The target was the ComEA protein from the Terrabacteria group: MKRLLIVFLCLLSFCQSQSYIDFREINQDKIHIVIVTEQQERKEMMVKVNSTIKDIAKMIPIDFQKRRYNPNQVLHDGDVLFLNSKVPSKISLNEADLKELMKLKGVGKKMAQRILEYRKEKGLFQKLEDLQKVKGIGDKKYEELKDQITL

The starting binder was a 93-residue miniprotein: EERMRRQLRRMARQLIRIYRRYRRARQRGELDEELRQDYYDQLASFDYAYQDYQIKYLSDPDDDSLEGYPDFYAISDDMSDDEFRNFFRDVLQ

The predicted pose of the binder on its target:
């Protein structure tokens, strides 16, 4: 009895002394996201791994009529959701659909599809420079696009 | 392919049901923000699911035309329940 309780308490203490690298804590880890509000305030949130934008919308209202994010987009650590007014002359990498992406000079349907697939599989773009991770978009193409896009 | 079509049909049925509530509430002046947001949540979800289906199975990547790609946000808020249902039925044929 007492020996089993001591072993159990030691196991609990050992698990608690492990850093965030503990395999069980990794599977239950939360991610850090940022919300930019209508008032342009940056609010940080901790949410469960694999949370979607729809899950966030249950906690902070998101108007999908105005900000056309994919509600089923899985969020990743460091993702930023902009709820404030968009820059009118620029196309958001994280909200644009196929039609909007094709408005970018030098972006046809094939390249727009690659951008959408990247966003679906890798999460929201966190920096404009990450556009260069999309197949077919290198340094030269990114320089041509950077003034037309926003997050 | 047929699995994604079945998913789209299920999503369309849900969207048709919430459109009925959304339209009636709007006509009565009783549309609250929660119902409006729920409708546009489901509309956005369908739009992105349909886009994914189009890209994977129906789109010709060498054709820069946007032929046959609906603008689901341009659907009139005055569309009748039957018109709305028929629209999504035709899209998913």
């Amino acid at each position: 009895m007492k020996r089993l309780l001591i072993v159990f308490l030691c196991l609990l203490s050992f698990c608690q002394s492990q850093s965030y690298i503990d395999f069980r804590e990794i599977n239950q880890d939360k991610i850090h996201i940022v919300i930019v509000t209508e008032q342009q305030e940056r609010k940080e949130m901790m949410v469960k791994v694999n949370s979607t934008i729809k899950d966030i919308a249950k906690m902070i209202p998101i108007d999908f009529q105005k900000r056309r994010y994919n509600p089923n987009q899985v969020l990743h650590d460091g993702d930023v959701l902009f709820l404030n007014s968009k820059v009118p002359s620029k196309i958001s990498l994280n909200e644009a659909d196929l039609k909007e992406l094709m408005k970018l000079k030098g972006v046809g349907k094939k390249m727009a599809q690659r951008i959408l697939e990247y966003r679906k599989e890798k999460g929201l773009f966190q920096k404009l420079e990450d556009l260069q991770k999309v197949k077919g978009i290198g340094d030269k193409k990114y320089e041509e696009l950077k003034d037309q896009i926003t997050l | 392919e047929e699995r994604m079509r079945r998913q789209l049909r299920r999503m369309a049925r849900q969207l048709i049901r919430i459109y009925r509530r959304y339209r009636r509430a709007r006509q009565r002046g009783e549309l609250d923000e929660e119902l409006r947001q729920d409708y546009y949540d489901q509309l956005a979800s369908f739009d992105y699911a349909y886009q994914d289906y189009q890209i994977k199975y129906l789109s010709d990547p060498d054709d820069d035309s946007l032929e046959g790609y609906p603008d689901f946000y341009a659907i009139s808020d005055d569309m009748s329940d039957d018109e709305f249902r028929n629209f999504f039925r035709d899209v998913l044929q």

The site included a target loop carrying F64, R68 and P71, a stretch around D97 and L98, and a helical surface bearing K109, Q113 and K120. The binder met these with its second helix and the loop that follows. All structures were computed, and each change in binding reflects how a predictive model rated the interface, not a measurement. Each mutant was built on and compared with the best design so far, called the template.

## Mutant 1: A44Q

A44, in the binder's second helix, rested against target F64 and P71. Glutamine was predicted to impair binding severely. The complex could not be modelled reliably, but a flexible polar amide may be a poor partner for these nonpolar rings.

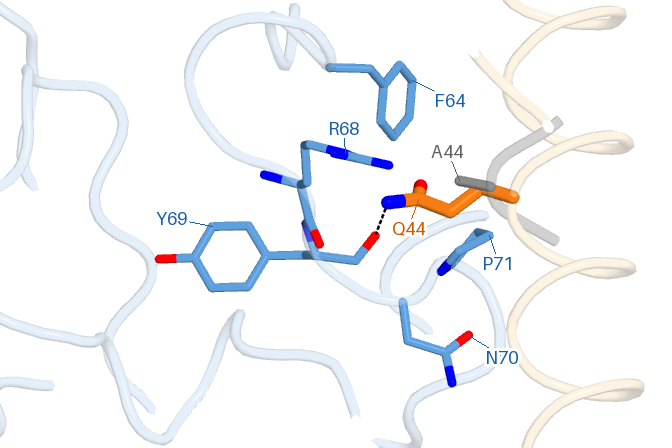
A44Q is shown near target F64, R68 and P71, with the old side chain gray, the new one orange and target residues blue. These views use one predicted model apiece and draw its polar contacts as dashes; only those that persist from model to model count as bonds in the text.

## Mutant 2: Y73I

In the binder's loop, Y73 lay against target R68. With isoleucine, predicted affinity was far lower, and no dependable pose emerged. A branched aliphatic group probably cannot replace the flat face that a ring offers to arginine.

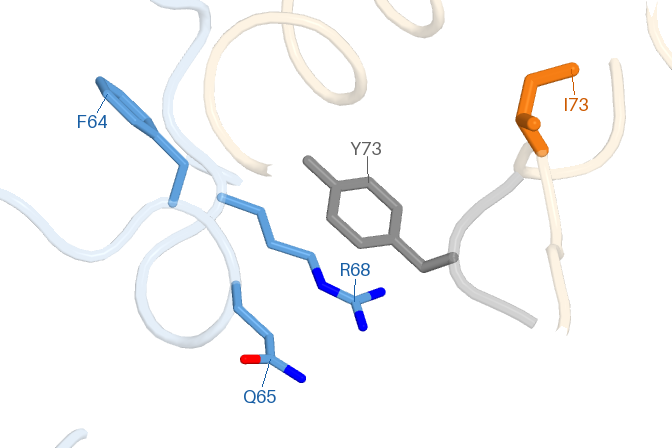
Y73I is laid onto the template's pose beside target F64, Q65 and R68.

## Mutant 3: I55S

Binder I55 made a packing contact with target Q113. Its replacement by serine sharply lowered predicted affinity and left the binder's placement uncertain. The small hydroxyl side chain presumably covered too little of the target helix.

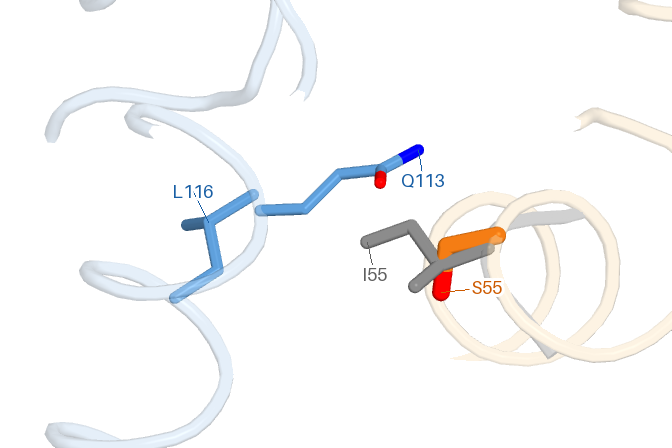
I55S is superimposed on the template's pose near target Q113 and L116.

## Mutant 4: A44Y

Tyrosine replaced the binder alanine that touched target F64 and P71. This was predicted to improve binding, and the mutant became the template. Y44 kept both contacts, reached target R68 and hydrogen-bonded to the backbone of F64. The broader fit apparently outweighed the loss of salt bridges from binder R36 and D41 to target D63 and K54.

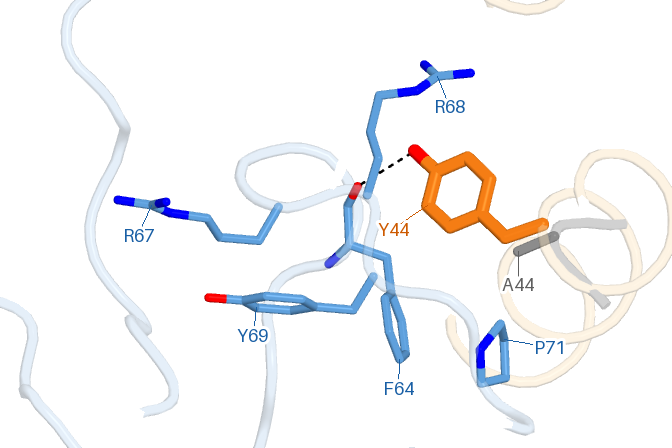
A44Y is shown with target F64, R68 and P71.

## Mutant 5: Q51H

Binder Q51 sat against target D97 and L116 and hydrogen-bonded to the backbone of L98. Predicted affinity was much lower with histidine, and the model found no convincing arrangement. A rigid imidazole may be unable to place a polar atom where the glutamine amide did.

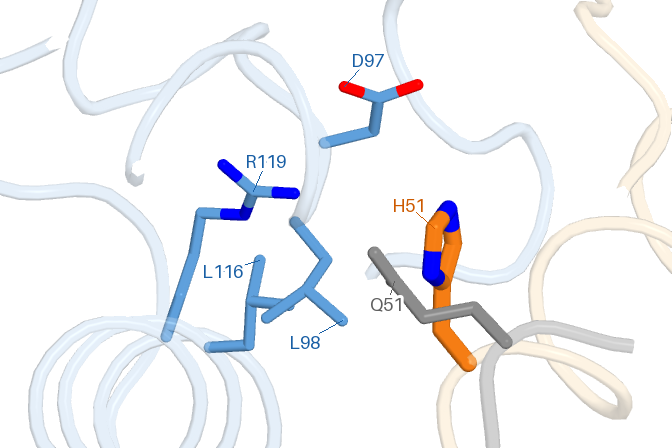
Q51H appears among target D97, L98, L116 and R119.

## Mutant 6: S59D

S59, in the binder's loop, formed hydrogen bonds with target K109 and Q113. Aspartate gave higher predicted affinity and was carried forward. D59 retained only the bond to Q113, while binder D52 settled against target K120. These contacts do not clearly explain the gain, although a negative charge plausibly suits this lysine-rich surface.

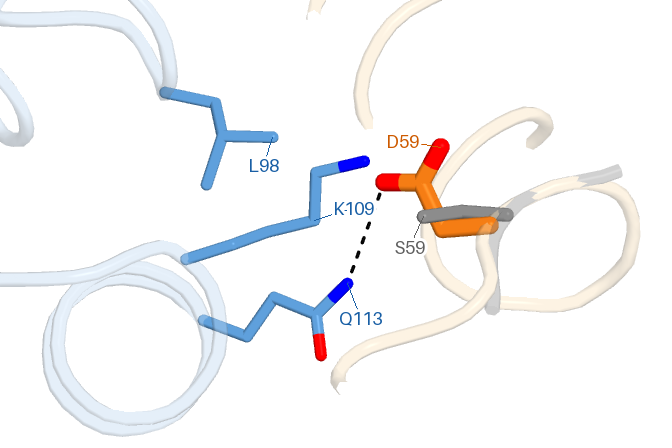
S59D is shown beside target L98, K109 and Q113.

## Mutant 7: D52E/D71G

Binder D52 and D71 formed salt bridges with target K120 and K99, respectively. Together, the replacements were predicted to impair binding greatly, and they yielded no trustworthy structure. Glutamate lengthens one acid, while glycine removes the other and loosens the loop. Either change could have been responsible.

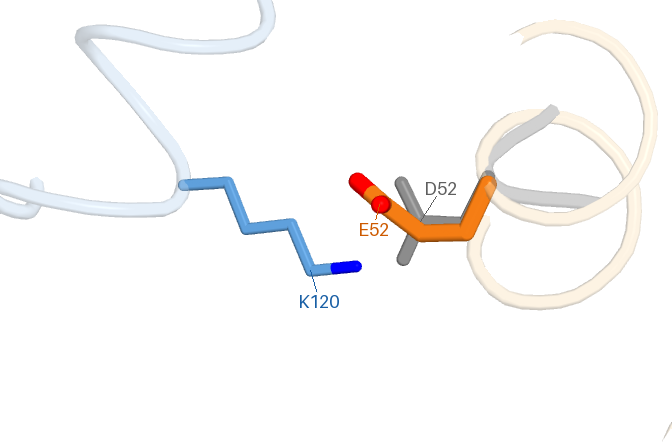
D52E is overlaid on the template's pose next to target K120.

## Mutant 8: Y44F

Binder Y44 touched target F64, R68 and P71 and bonded to the F64 backbone. With phenylalanine, predicted affinity was lower. The ring kept the same packing partners but lost the hydrogen bond, which suggests that the hydroxyl contributed to tyrosine's advantage.

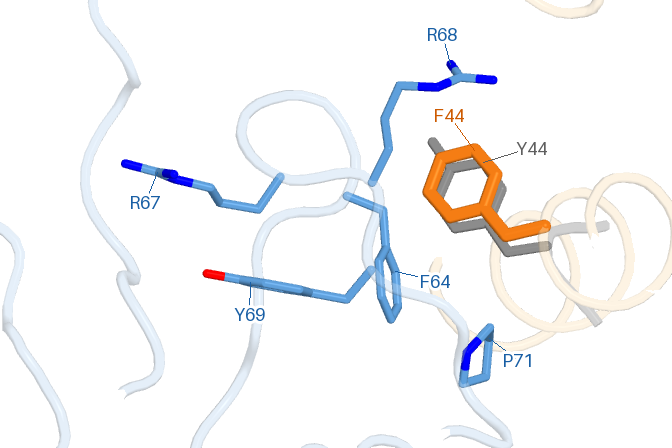
Y44F is drawn against target F64, R68 and P71.

## Mutant 9: D41V/Q54Y

Binder D41 lay against target K54, no longer in a salt bridge, and binder Q54 had no consistent partner. The pair of replacements was predicted to improve binding, and both entered the template. V41 contacted target K54, F64 and P71, while Y54 reached target L98. Each covered nonpolar surface, a likely source of the gain, but their contributions were not separated.

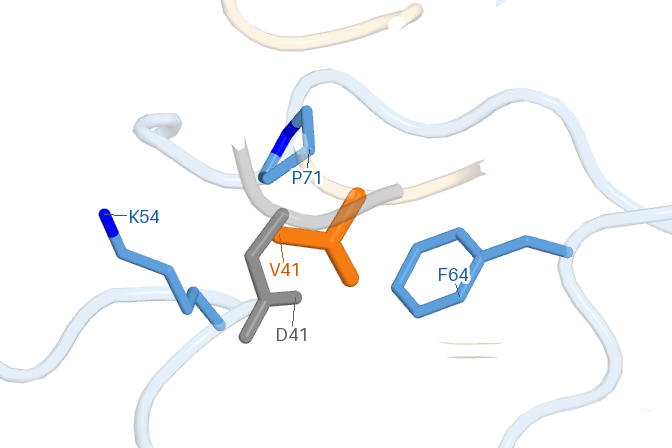
D41V is shown with target K54, F64 and P71.

## Mutant 10: Y73N

In this template, binder Y73 touched target R68, D97 and E100 and hydrogen-bonded to the E95 backbone. Asparagine made predicted affinity far lower. N73 offered only a hydrogen bond to R68, apparently a poor exchange for a ring that spanned two parts of the site.

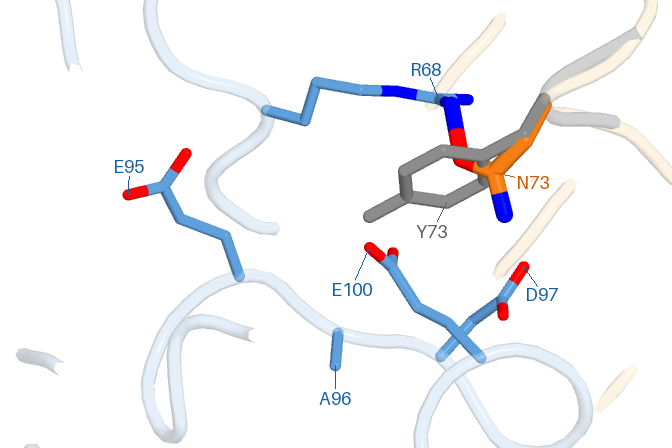
Y73N appears near target R68, E95, D97 and E100.

## Mutant 11: S45Y/Y73H

Binder S45 only grazed target P71 and N72, whereas Y73 engaged target R68, E95, D97 and E100. The double replacement was predicted to impair binding heavily, and its pose was unresolved. Losing Y73 would fit the earlier results there, but crowding by the new Y45 could not be excluded.

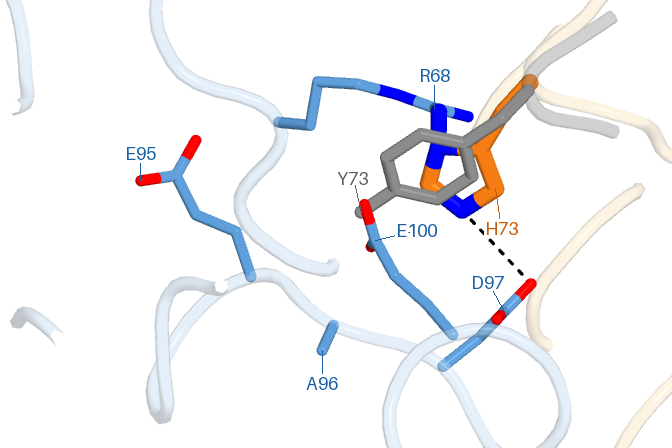
Y73H is shown with target R68, E95, D97 and E100.

## Mutant 12: Q51E/Y73S

Binder Q51 contacted target L98 and L116, and Y73 linked target R68 to the region around D97. Predicted affinity fell steeply when both were replaced. E51 preserved the hydrogen bond to the L98 backbone but brought a negative charge close to D97, and S73 made no lasting contact. Repulsion and lost packing may both have contributed.

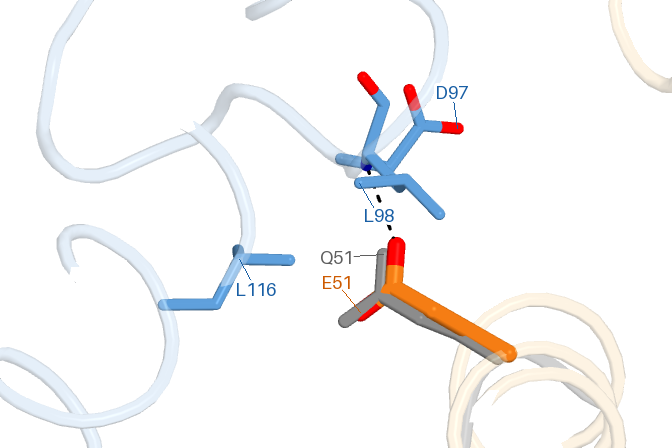
Q51E is drawn beside target D97, L98 and L116.

## Mutant 13: Y40Q

Binder Y40 lay across target F64 and Q65, hydrogen-bonding to the latter. Glutamine was predicted to impair binding greatly. Q40 still touched F64 and bonded to its backbone and to target D63, but binder Y44 lost its own bond to that backbone. The new polar contacts seemingly could not compensate for the missing ring and disturbed neighbours.

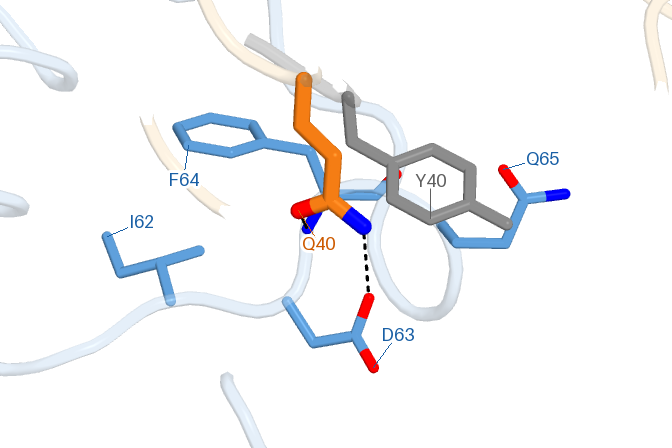
Y40Q is shown along target I62, D63, F64 and Q65.

## Mutant 14: Y44S

Serine removed the binder ring that met target F64, R68 and P71. The mutant had much lower predicted affinity. S44 hydrogen-bonded to the backbone of target Y69 but kept only P71 of its former partners, implying that a hydroxyl needed the ring's reach and bulk to be useful here.

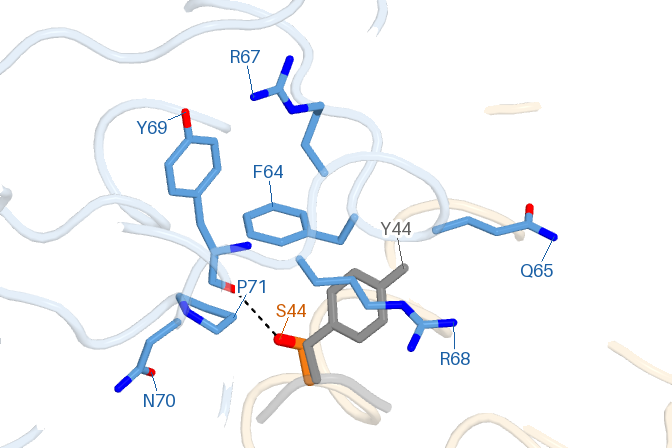
Y44S appears with target F64, R68, Y69 and P71.

## Mutant 15: Y48F

Binder Y48 rested on target N70 and D97 and hydrogen-bonded to the backbone at E95, A96 and D97. Phenylalanine was predicted to improve binding and was kept. F48 gave up those bonds and fitted against N70, A96 and D97. Burying a hydroxyl costs its interactions with water, and the bonds here may not have repaid that cost.

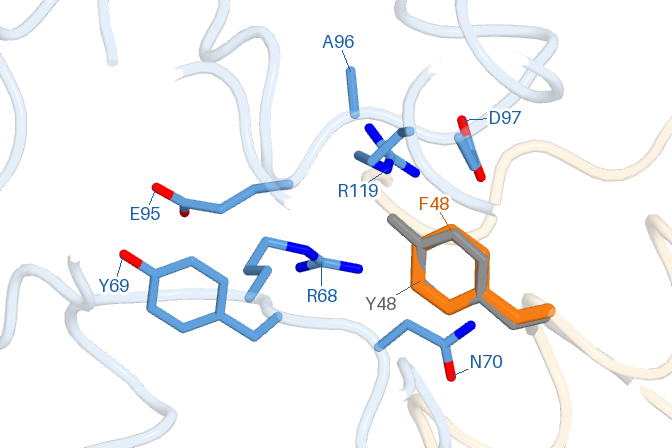
Y48F is shown among target N70, E95, A96 and D97.

## Mutant 16: Y44G

Glycine deleted the binder side chain that engaged target F64, R68 and P71. Predicted affinity was far lower, so the template was unchanged. G44 merely brushed P71. Lost packing was the likely cause, perhaps compounded by glycine's tendency to destabilize helices.

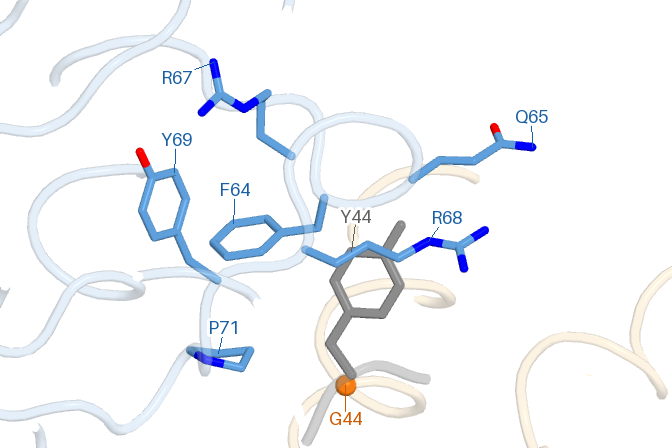
Y44G is drawn near target F64, R68 and P71.

## What the predictions favored

The best design carried D41V/A44Y/Y48F/Q54Y/S59D. Its interface was modelled with confidence, and its predicted affinity was far higher than that of the starting binder.

Its sequence was: EERMRRQLRRMARQLIRIYRRYRRARQRGELDEELRQDYYVQLYSFDFAYQDYYIKYLDDPDDDSLEGYPDFYAISDDMSDDEFRNFFRDVLQ

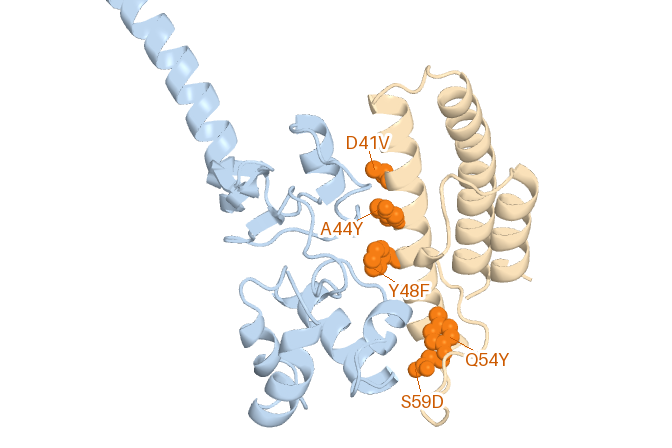
The final complex is shown with the target pale blue, the binder pale orange and the side chains that differ from the start as orange spheres.

The predictions favored aromatic and nonpolar cover of the target loop around F64 and P71, with tyrosines at binder positions 40 and 44. Position 44 did best with both ring and hydroxyl, whereas position 48 preferred the ring alone. Binder V41 and Y54 were favored as a pair, extending the cover over target F64, P71 and L98. Tyrosine also suited binder position 73, between target R68 and D97, and every mutant lacking it fared far worse.

Elsewhere, the favored binder had a neutral glutamine at 51 bonded to the target L98 backbone, a bulky isoleucine at 55 against target Q113, and an aspartate at 59, which paired with target K109 in the final model. Aspartates at 52 and 71, facing target lysines, were best retained, although they were only tested together. The predictions argued against trading the interface rings for small or flexible polar side chains, even when those made new hydrogen bonds.